The starting design is a 93-residue helical minibinder that lays its fourth and fifth helices across the β-strands of a DUF5666 domain-containing protein from Burkholderiales. Every structure and binding effect described here is computed, not measured.

Target sequence: MKRLLTTTLAAAALCGGLAWAHGDEKARHGGLVQMAGEVKFELVTKGDTVELYLDDHGQTMPTSKLSGKLTVLSGSSKSEAKLEPATGDKLVAKGVKLSKGDKVIALVTTEDKKTSSARFVIK

Starting binder sequence: PSHAELFEEFYKQNEDKLSEEEKKAVKLIIRIIKANGGPGLGALIAIAKSVDEDLLNQLLQIALENYSKYAKVVEFILDVKDVANELKKLKNQ

Here is the predicted structure of the unmutated complex.
Amino acid sequence: MKRLLTTTLAAAALCGGLAWAHGDEKARHGGLVQMAGEVKFELVTKGDTVELYLDDHGQTMPTSKLSGKLTVLSGSSKSEAKLEPATGDKLVAKGVKLSKGDKVIALVTTEDKKTSSARFVIK
Amino acid sequence: PSHAELFEEFYKQNEDKLSEEEKKAVKLIIRIIKANGGPGLGALIAIAKSVDEDLLNQLLQIALENYSKYAKVVEFILDVKDVANELKKLKNQ
């Protein structure tokens, strides 16, 4: 029971899979969605630019007072890019090169100095 | 090396970078892994319930500074965080 449950949970979490109730409501911008605690992170790639949207209980979080970082894990390699507020509704990192299978850790620090982070696997 | 041994080495190599609260968190992680006979779901759940998310994020950032050395520590911390997220979903039903 524990071993089966561990395998199923880890696989579902990594793939965004078995527990996932699907719908356009979870991906508002056509990106990858992961929960970071109670906040929904949506990661959108546009060429060498990566955008991160944050959604708290169905409402887009204002980003003007947020800061963040992307950590890109490609095999054994690591690179980092700063997430900066843009347009009030997203954080943006530029000059980010992503390949299929890369793991991206998005870390956001809120005004009250709490941190939220989520792992994405690039498709 | 086992996950407990990897966390012991992480602690030893990074002791001067760890706050007192982070040191306590790493020792607790090691104890829980050993008590559960390994890094399985039982250990992940226990750590997710016992170690604050801010501390997990701080430990994650230290381990990421030398990812080539600590890749398994990074992946384990991220697995704990994934379990913590799933536990929150069950609580919020």
């Amino acid at each position: 029971m524990k071993r089966l449950l561990t395998t199923t949970l880890a696989a579902a979490a990594l793939c965004g899979g078995l527990a996932w109730a699907h719908g356009d409501e979870k991906a508002r911008h056509g990106g990858l969605v992961q929960m970071a605690g109670e906040v929904k992170f949506e990661l959108v790639t546009k060429g060498d630019t990566v955008e991160l949207y944050l959604d708290d209980h169905g409402q887009t979080m204002p980003t003007s007072k947020l800061s963040g970082k992307l950590t890109v894990l490609s095999g054994s390699s690591k690179s980092e890019a700063k997430l900066e507020p843009a347009t009030g509704d997203k954080l943006v990192a530029k000059g980010v090169k992503l390949s299929k299978g890369d793991k991206v850790i998005a870390l956001v620090t809120t005004e009250d100095k709490k941190t939220s982070s989520a792992r994405f696997v690039i498709k | 090396p086992s996950h407990a041994e990897l966390f012991e080495e992480f602690y030893k190599q990074n002791e001067d970078k760890l706050s007192e609260e982070e040191k306590k968190a790493v020792k607790l992680i090691i104890r829980i892994i050993k008590a559960n006979g390994g890094p399985g779901l039982g250990a992940l759940i226990a750590i997710a319930k016992s170690v604050d998310e801010d501390l997990l994020n701080q430990l994650l950032q230290i381990a990421l500074e030398n990812y080539s050395k600590y890749a398994k520590v990074v992946e384990f911390i991220l697995d704990v965080k994934d379990v913590a997220n799933e536990l929150k979903k069950l609580k919020n039903q």

On helix 4, binder residues D54 and N57 hydrogen-bond to the target's T115, while L64 joins Y67 and L78 of helix 5 in covering a nonpolar patch around target L73 and I105. Helix 5 also presents the acids E75, D79 and D82 to the basic area formed by target K103 and R119. Its K81 hydrogen-bonds to target S117, and its N85 to the backbone of target M35 and G37.

The first trial makes the change Q61I on helix 4, where the glutamine hydrogen-bonds to target K69 and rests against L107. Predicted affinity turns out higher. The isoleucine keeps the L107 contact and gives up the hydrogen bond, while the binder shifts and its K88 gains a salt bridge with target E38. A nonpolar side chain probably suits the leucine better, though the new bridge may contribute. This variant becomes the template, the best design so far, on which further changes are made.

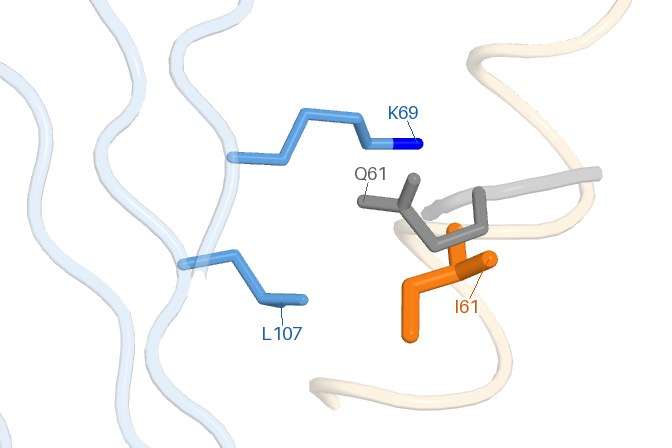
Q61I beside target K69 and L107, with the old side chain in gray, the new one in orange and target residues in blue. In every panel, a dashed line is a polar contact in that particular model; the text counts only contacts that most of the models share.

E75W replaces a helix 5 glutamate that forms salt bridges with target K103 and R119. Relative to the template, the modelled interaction is far weaker. The tryptophan lies against both residues and reaches target L73, but it carries no charge. Added surface contact appears to be a poor substitute for ion pairing here, and the glutamate stays.

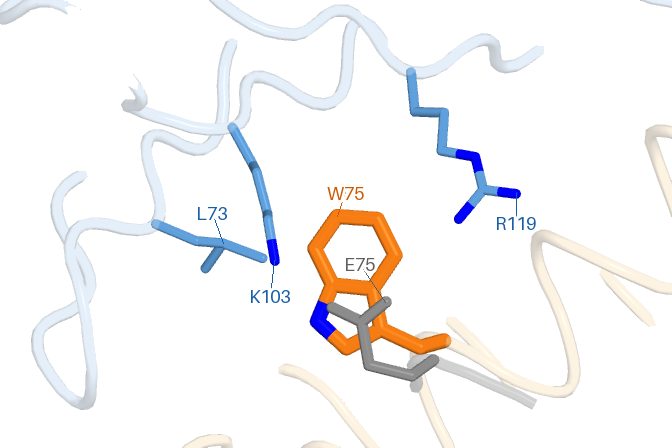
E75W with target L73, K103 and R119.

L78F enlarges a helix 5 leucine that sits against target I105 and R119. The computed outcome is a complex about as stable as before. The pose adjusts, and the ring meets target S117 and A118 as well as the leucine's partners. The site seems to have room for a larger nonpolar group without rewarding it, so the template keeps leucine.

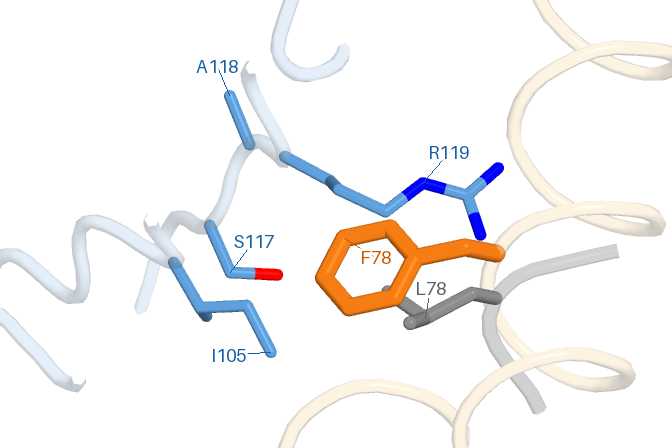
L78F with target I105, S117, A118 and R119.

L78R puts a positive charge in place of the same leucine, next to target I105 and R119. In this variant, binding is expected to be strongly disfavoured. The binder cannot be placed reliably on the target, so no new contacts can be described. Arginine would plausibly be ill matched to the nonpolar I105 and repelled by R119. The change is dropped.

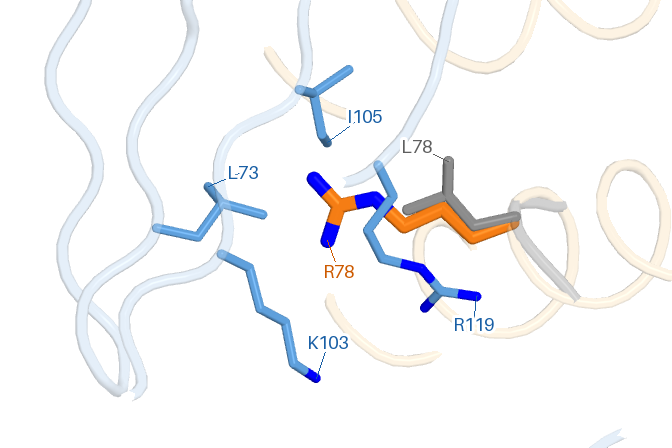
The L78R variant laid onto the earlier design's pose, with target L73, K103, I105 and R119.

Further along helix 5, K88R exchanges the lysine that pairs with target E38 for another basic residue. The prediction is a better binder. The arginine settles against G37 in the same target loop, without the salt bridge. Elsewhere, binder K89 comes into contact with target E25, and binder E53 loses a hydrogen bond to the G37 backbone. The flat guanidinium group may fit well over glycine, which leaves the main chain exposed, although these mixed gains and losses do not settle the cause. K88R joins Q61I in the template.

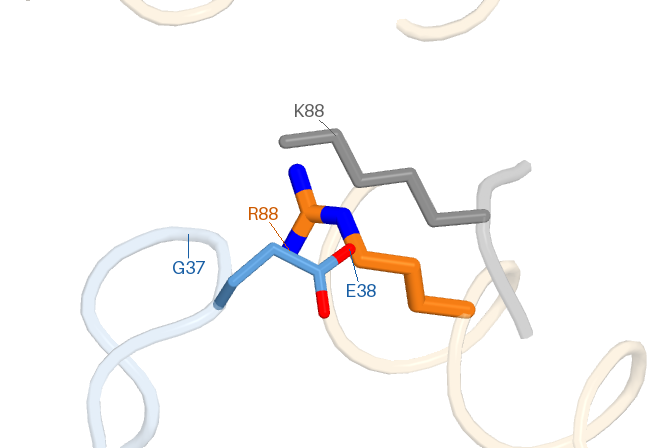
K88R with target G37 and E38.

Q58H alters a helix 4 glutamine that only grazes target T115. Computed affinity after the change is essentially the same. The histidine finds no lasting partner on the target, which suggests that neither side chain contributes much from this peripheral position. The template retains glutamine.

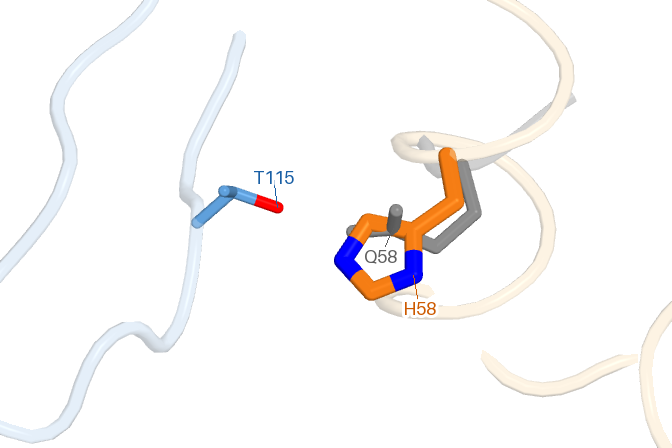
Q58H with target T115.

L78I substitutes an isomer for the leucine that contacts target I105 and R119 and, in the current template, hydrogen-bonds to R119 through its own backbone. Compared with the template, the predicted interaction is much weaker. Isoleucine still touches both residues, but the backbone bond is gone. So are the salt bridges from binder E75 and D79 to R119, and the bond from binder K81 to the backbone of target S117. Since the larger phenylalanine is tolerated, shape is a likelier cause than size: branching right next to the helix backbone may unsettle the surrounding polar contacts. Leucine is kept.

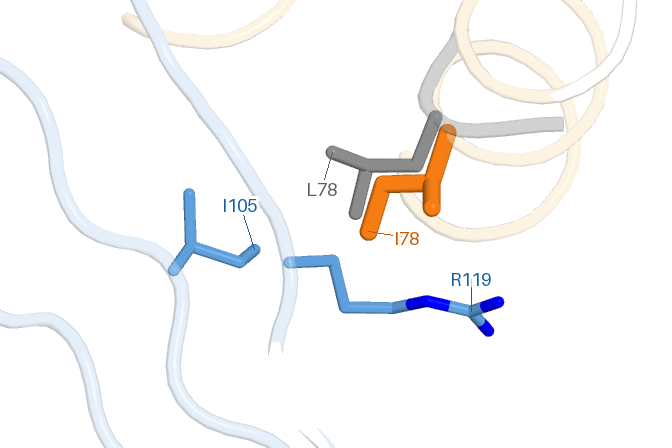
L78I with target I105 and R119.

E75R reverses the charge of the glutamate paired with target K103 and R119. The modelled outcome is a greatly destabilized complex. The arginine holds no consistent contact with the target. Binder L64 gains a contact with target T71, but binder N85 and K89 part from target M35 and E25, respectively. Taken with the tryptophan result, this points to a need for negative charge at position 75, and the change is not adopted.

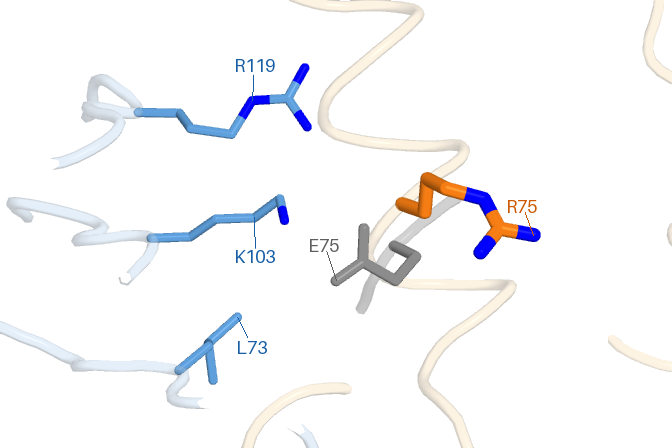
E75R with target L73, K103 and R119.

R88L puts a shorter, nonpolar side chain where arginine lies against target G37. With this variant, binding is predicted to be disfavoured. The leucine touches target G37 and E38, and in the shifted pose binder D54 gains hydrogen bonds to target T115, as does binder N85 to the G37 backbone. These added contacts do not explain the decline, which may reflect the loss of arginine's reach or of its charge near an acidic residue. Arginine stays.

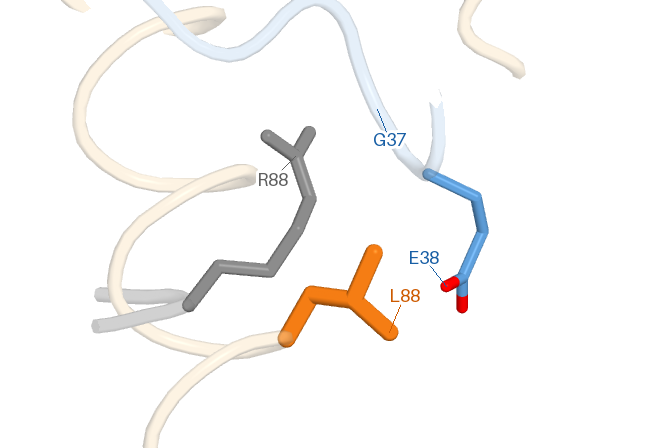
R88L with target G37 and E38.

On helix 4, D54Q replaces an aspartate that, in the present template, only brushes target K114 and T115. Predicted affinity comes out higher. The pose shifts, and the glutamine lies along K114 while hydrogen-bonding to both the backbone and the side chain of T115. Its extra length, and an amide that can donate as well as accept hydrogen bonds, probably let it engage this strand more comfortably. D54Q is carried forward with Q61I and K88R.

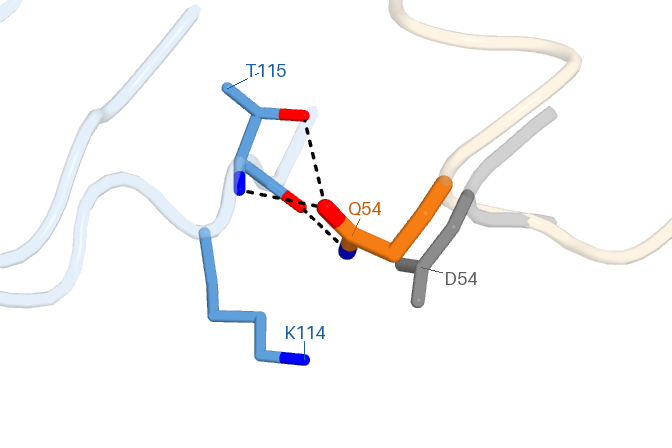
D54Q with target K114 and T115.

D79S takes a helix 5 aspartate, salt-bridged to target R119, and makes it small and neutral. Relative to the new template, the computed interaction is weaker. The serine scarcely reaches R119, and the neighbouring binder residue L78 loses its contact with target I105. A hydroxyl seems unable to stand in for the carboxylate, and the template is unchanged.

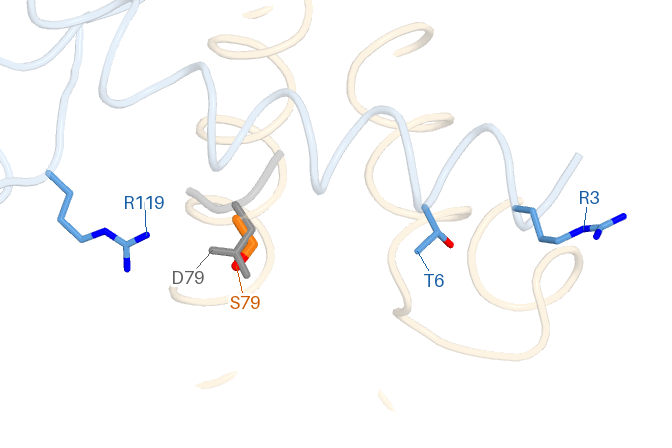
D79S with target R3, T6 and R119.

D79L gives the same partner of target R119 a nonpolar side chain of similar shape. The predicted result is a less stable complex. Leucine also makes only glancing contact with R119, although binder L64 picks up target L73. With polar and nonpolar replacements both falling short, the missing salt bridge is the likely common cause, and aspartate is retained.

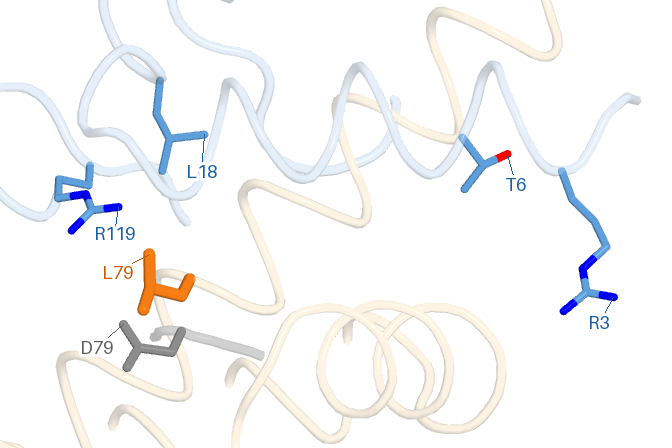
D79L with target R3, T6, L18 and R119.

R88G removes the side chain that now both covers target G37 and hydrogen-bonds to its backbone. In the glycine variant, binding is expected to be disfavoured. Position 88 no longer keeps hold of the target, and the binder shifts. Losing the contact with the loop is a plausible cause, and glycine's flexibility may also loosen the end of the helix. The change is set aside.

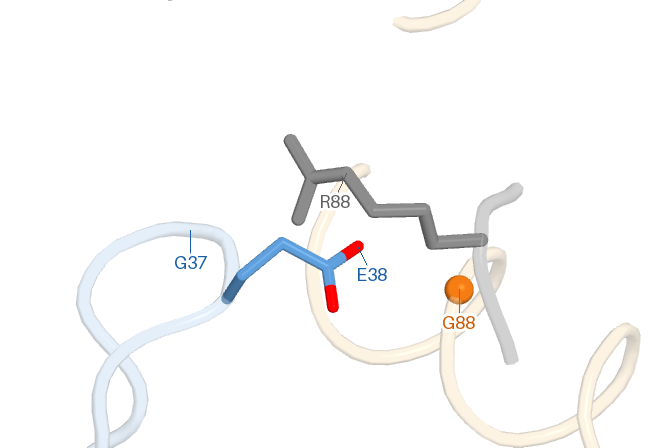
R88G with target G37 and E38.

P39Y changes a proline in a binder loop that has no regular contact with the target. The prediction is little or no change in binding. The tyrosine likewise stays clear of the target, presumably because the loop lies outside the interface. A contact appears between binder L90 and target A12 without evident benefit, and the template keeps proline.

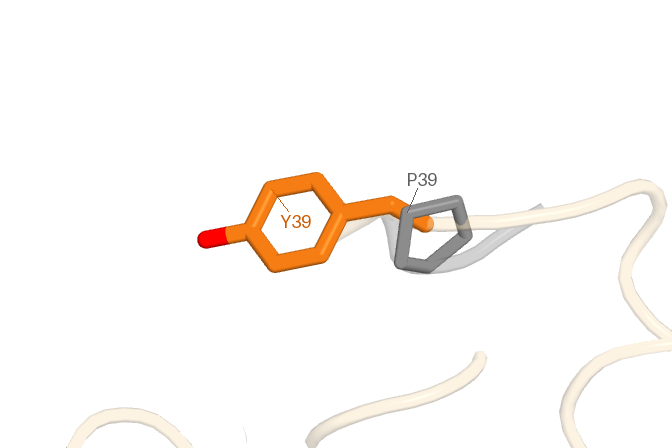
P39Y, with the old binder laid onto the new pose and no target residue near enough to be drawn.

E86D shortens a helix 5 glutamate that has no settled partner on the target. Modelled affinity following the change is about the same. The aspartate has no such partner either, and binder R88 loses its hydrogen bond to the backbone of target G37. That bond alone is therefore unlikely to account for the value of arginine at position 88. The glutamate remains.

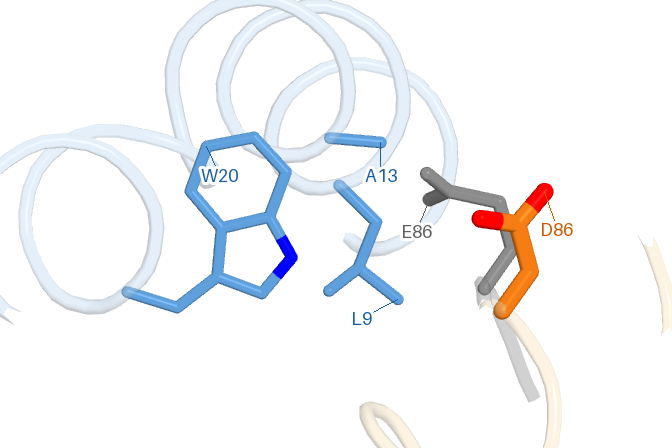
E86D with target L9, A13 and W20.

K81D puts a short acid in place of the helix 5 lysine that lies against target S117 and hydrogen-bonds to its side chain and backbone. Against the template, the predicted interaction is far weaker. The aspartate hardly meets S117, the pose moves, and binder E53 loses contact with target G37. Aspartate lacks both the reach and the hydrogen-bond donor of lysine, and it adds negative charge beside the binder's D82. Any of these could contribute, and the lysine is kept.

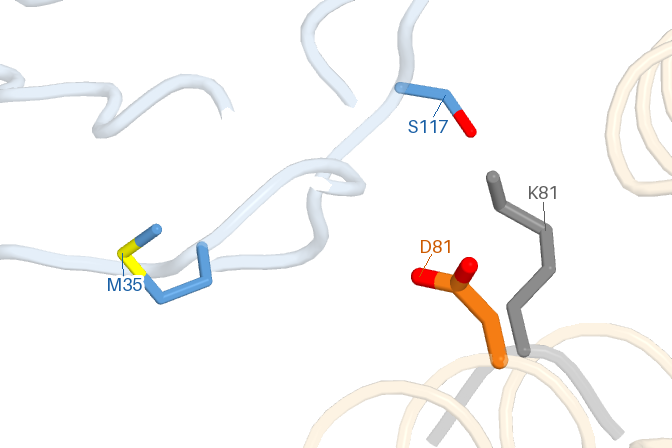
K81D with target M35 and S117.

The best design overall carries D54Q, Q61I and K88R. It is predicted to bind far better than the starting design, and its interface is modelled with confidence.

Final binder sequence: PSHAELFEEFYKQNEDKLSEEEKKAVKLIIRIIKANGGPGLGALIAIAKSVDEQLLNQLLIIALENYSKYAKVVEFILDVKDVANELRKLKNQ

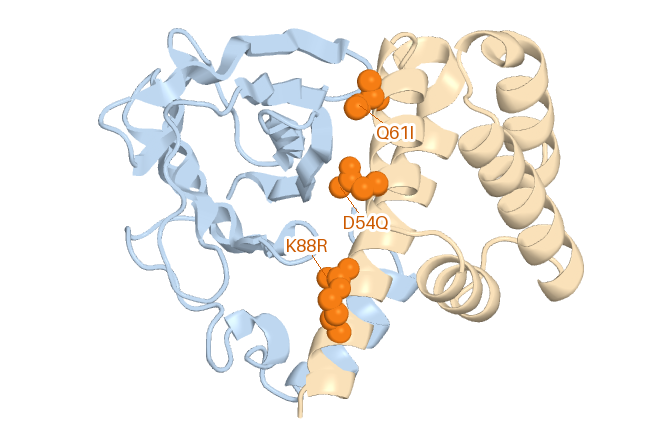
The whole final complex, with the target in pale blue, the binder in pale orange and the side chains that differ from the start as orange spheres.

For this target, the predictions favour a binder that covers the nonpolar strand surface and meets the polar groups around it with side chains of suitable charge and length. On the nonpolar surface, that means isoleucine at binder position 61 against target L107, and leucine or phenylalanine at 78 against target I105. Binder L64 and Y67 extend this cover, though no trial tests them. Opposite target K103 and R119, the predictions favour acids at 75 and 79, alongside the untested D82. Long hydrogen-bond donors do best along the neighbouring strand and loop: glutamine at 54 for target T115, lysine at 81 for S117 and arginine at 88 for G37.

The changes to avoid, on the same computed evidence, are removing the negative charge at binder positions 75 or 79, placing arginine or the β-branched isoleucine at 78, putting a short acid at 81, and trading the arginine at 88 for leucine or glycine. The changes tried at 39, 58 and 86, which have little or no contact with the target, make no appreciable difference to predicted binding.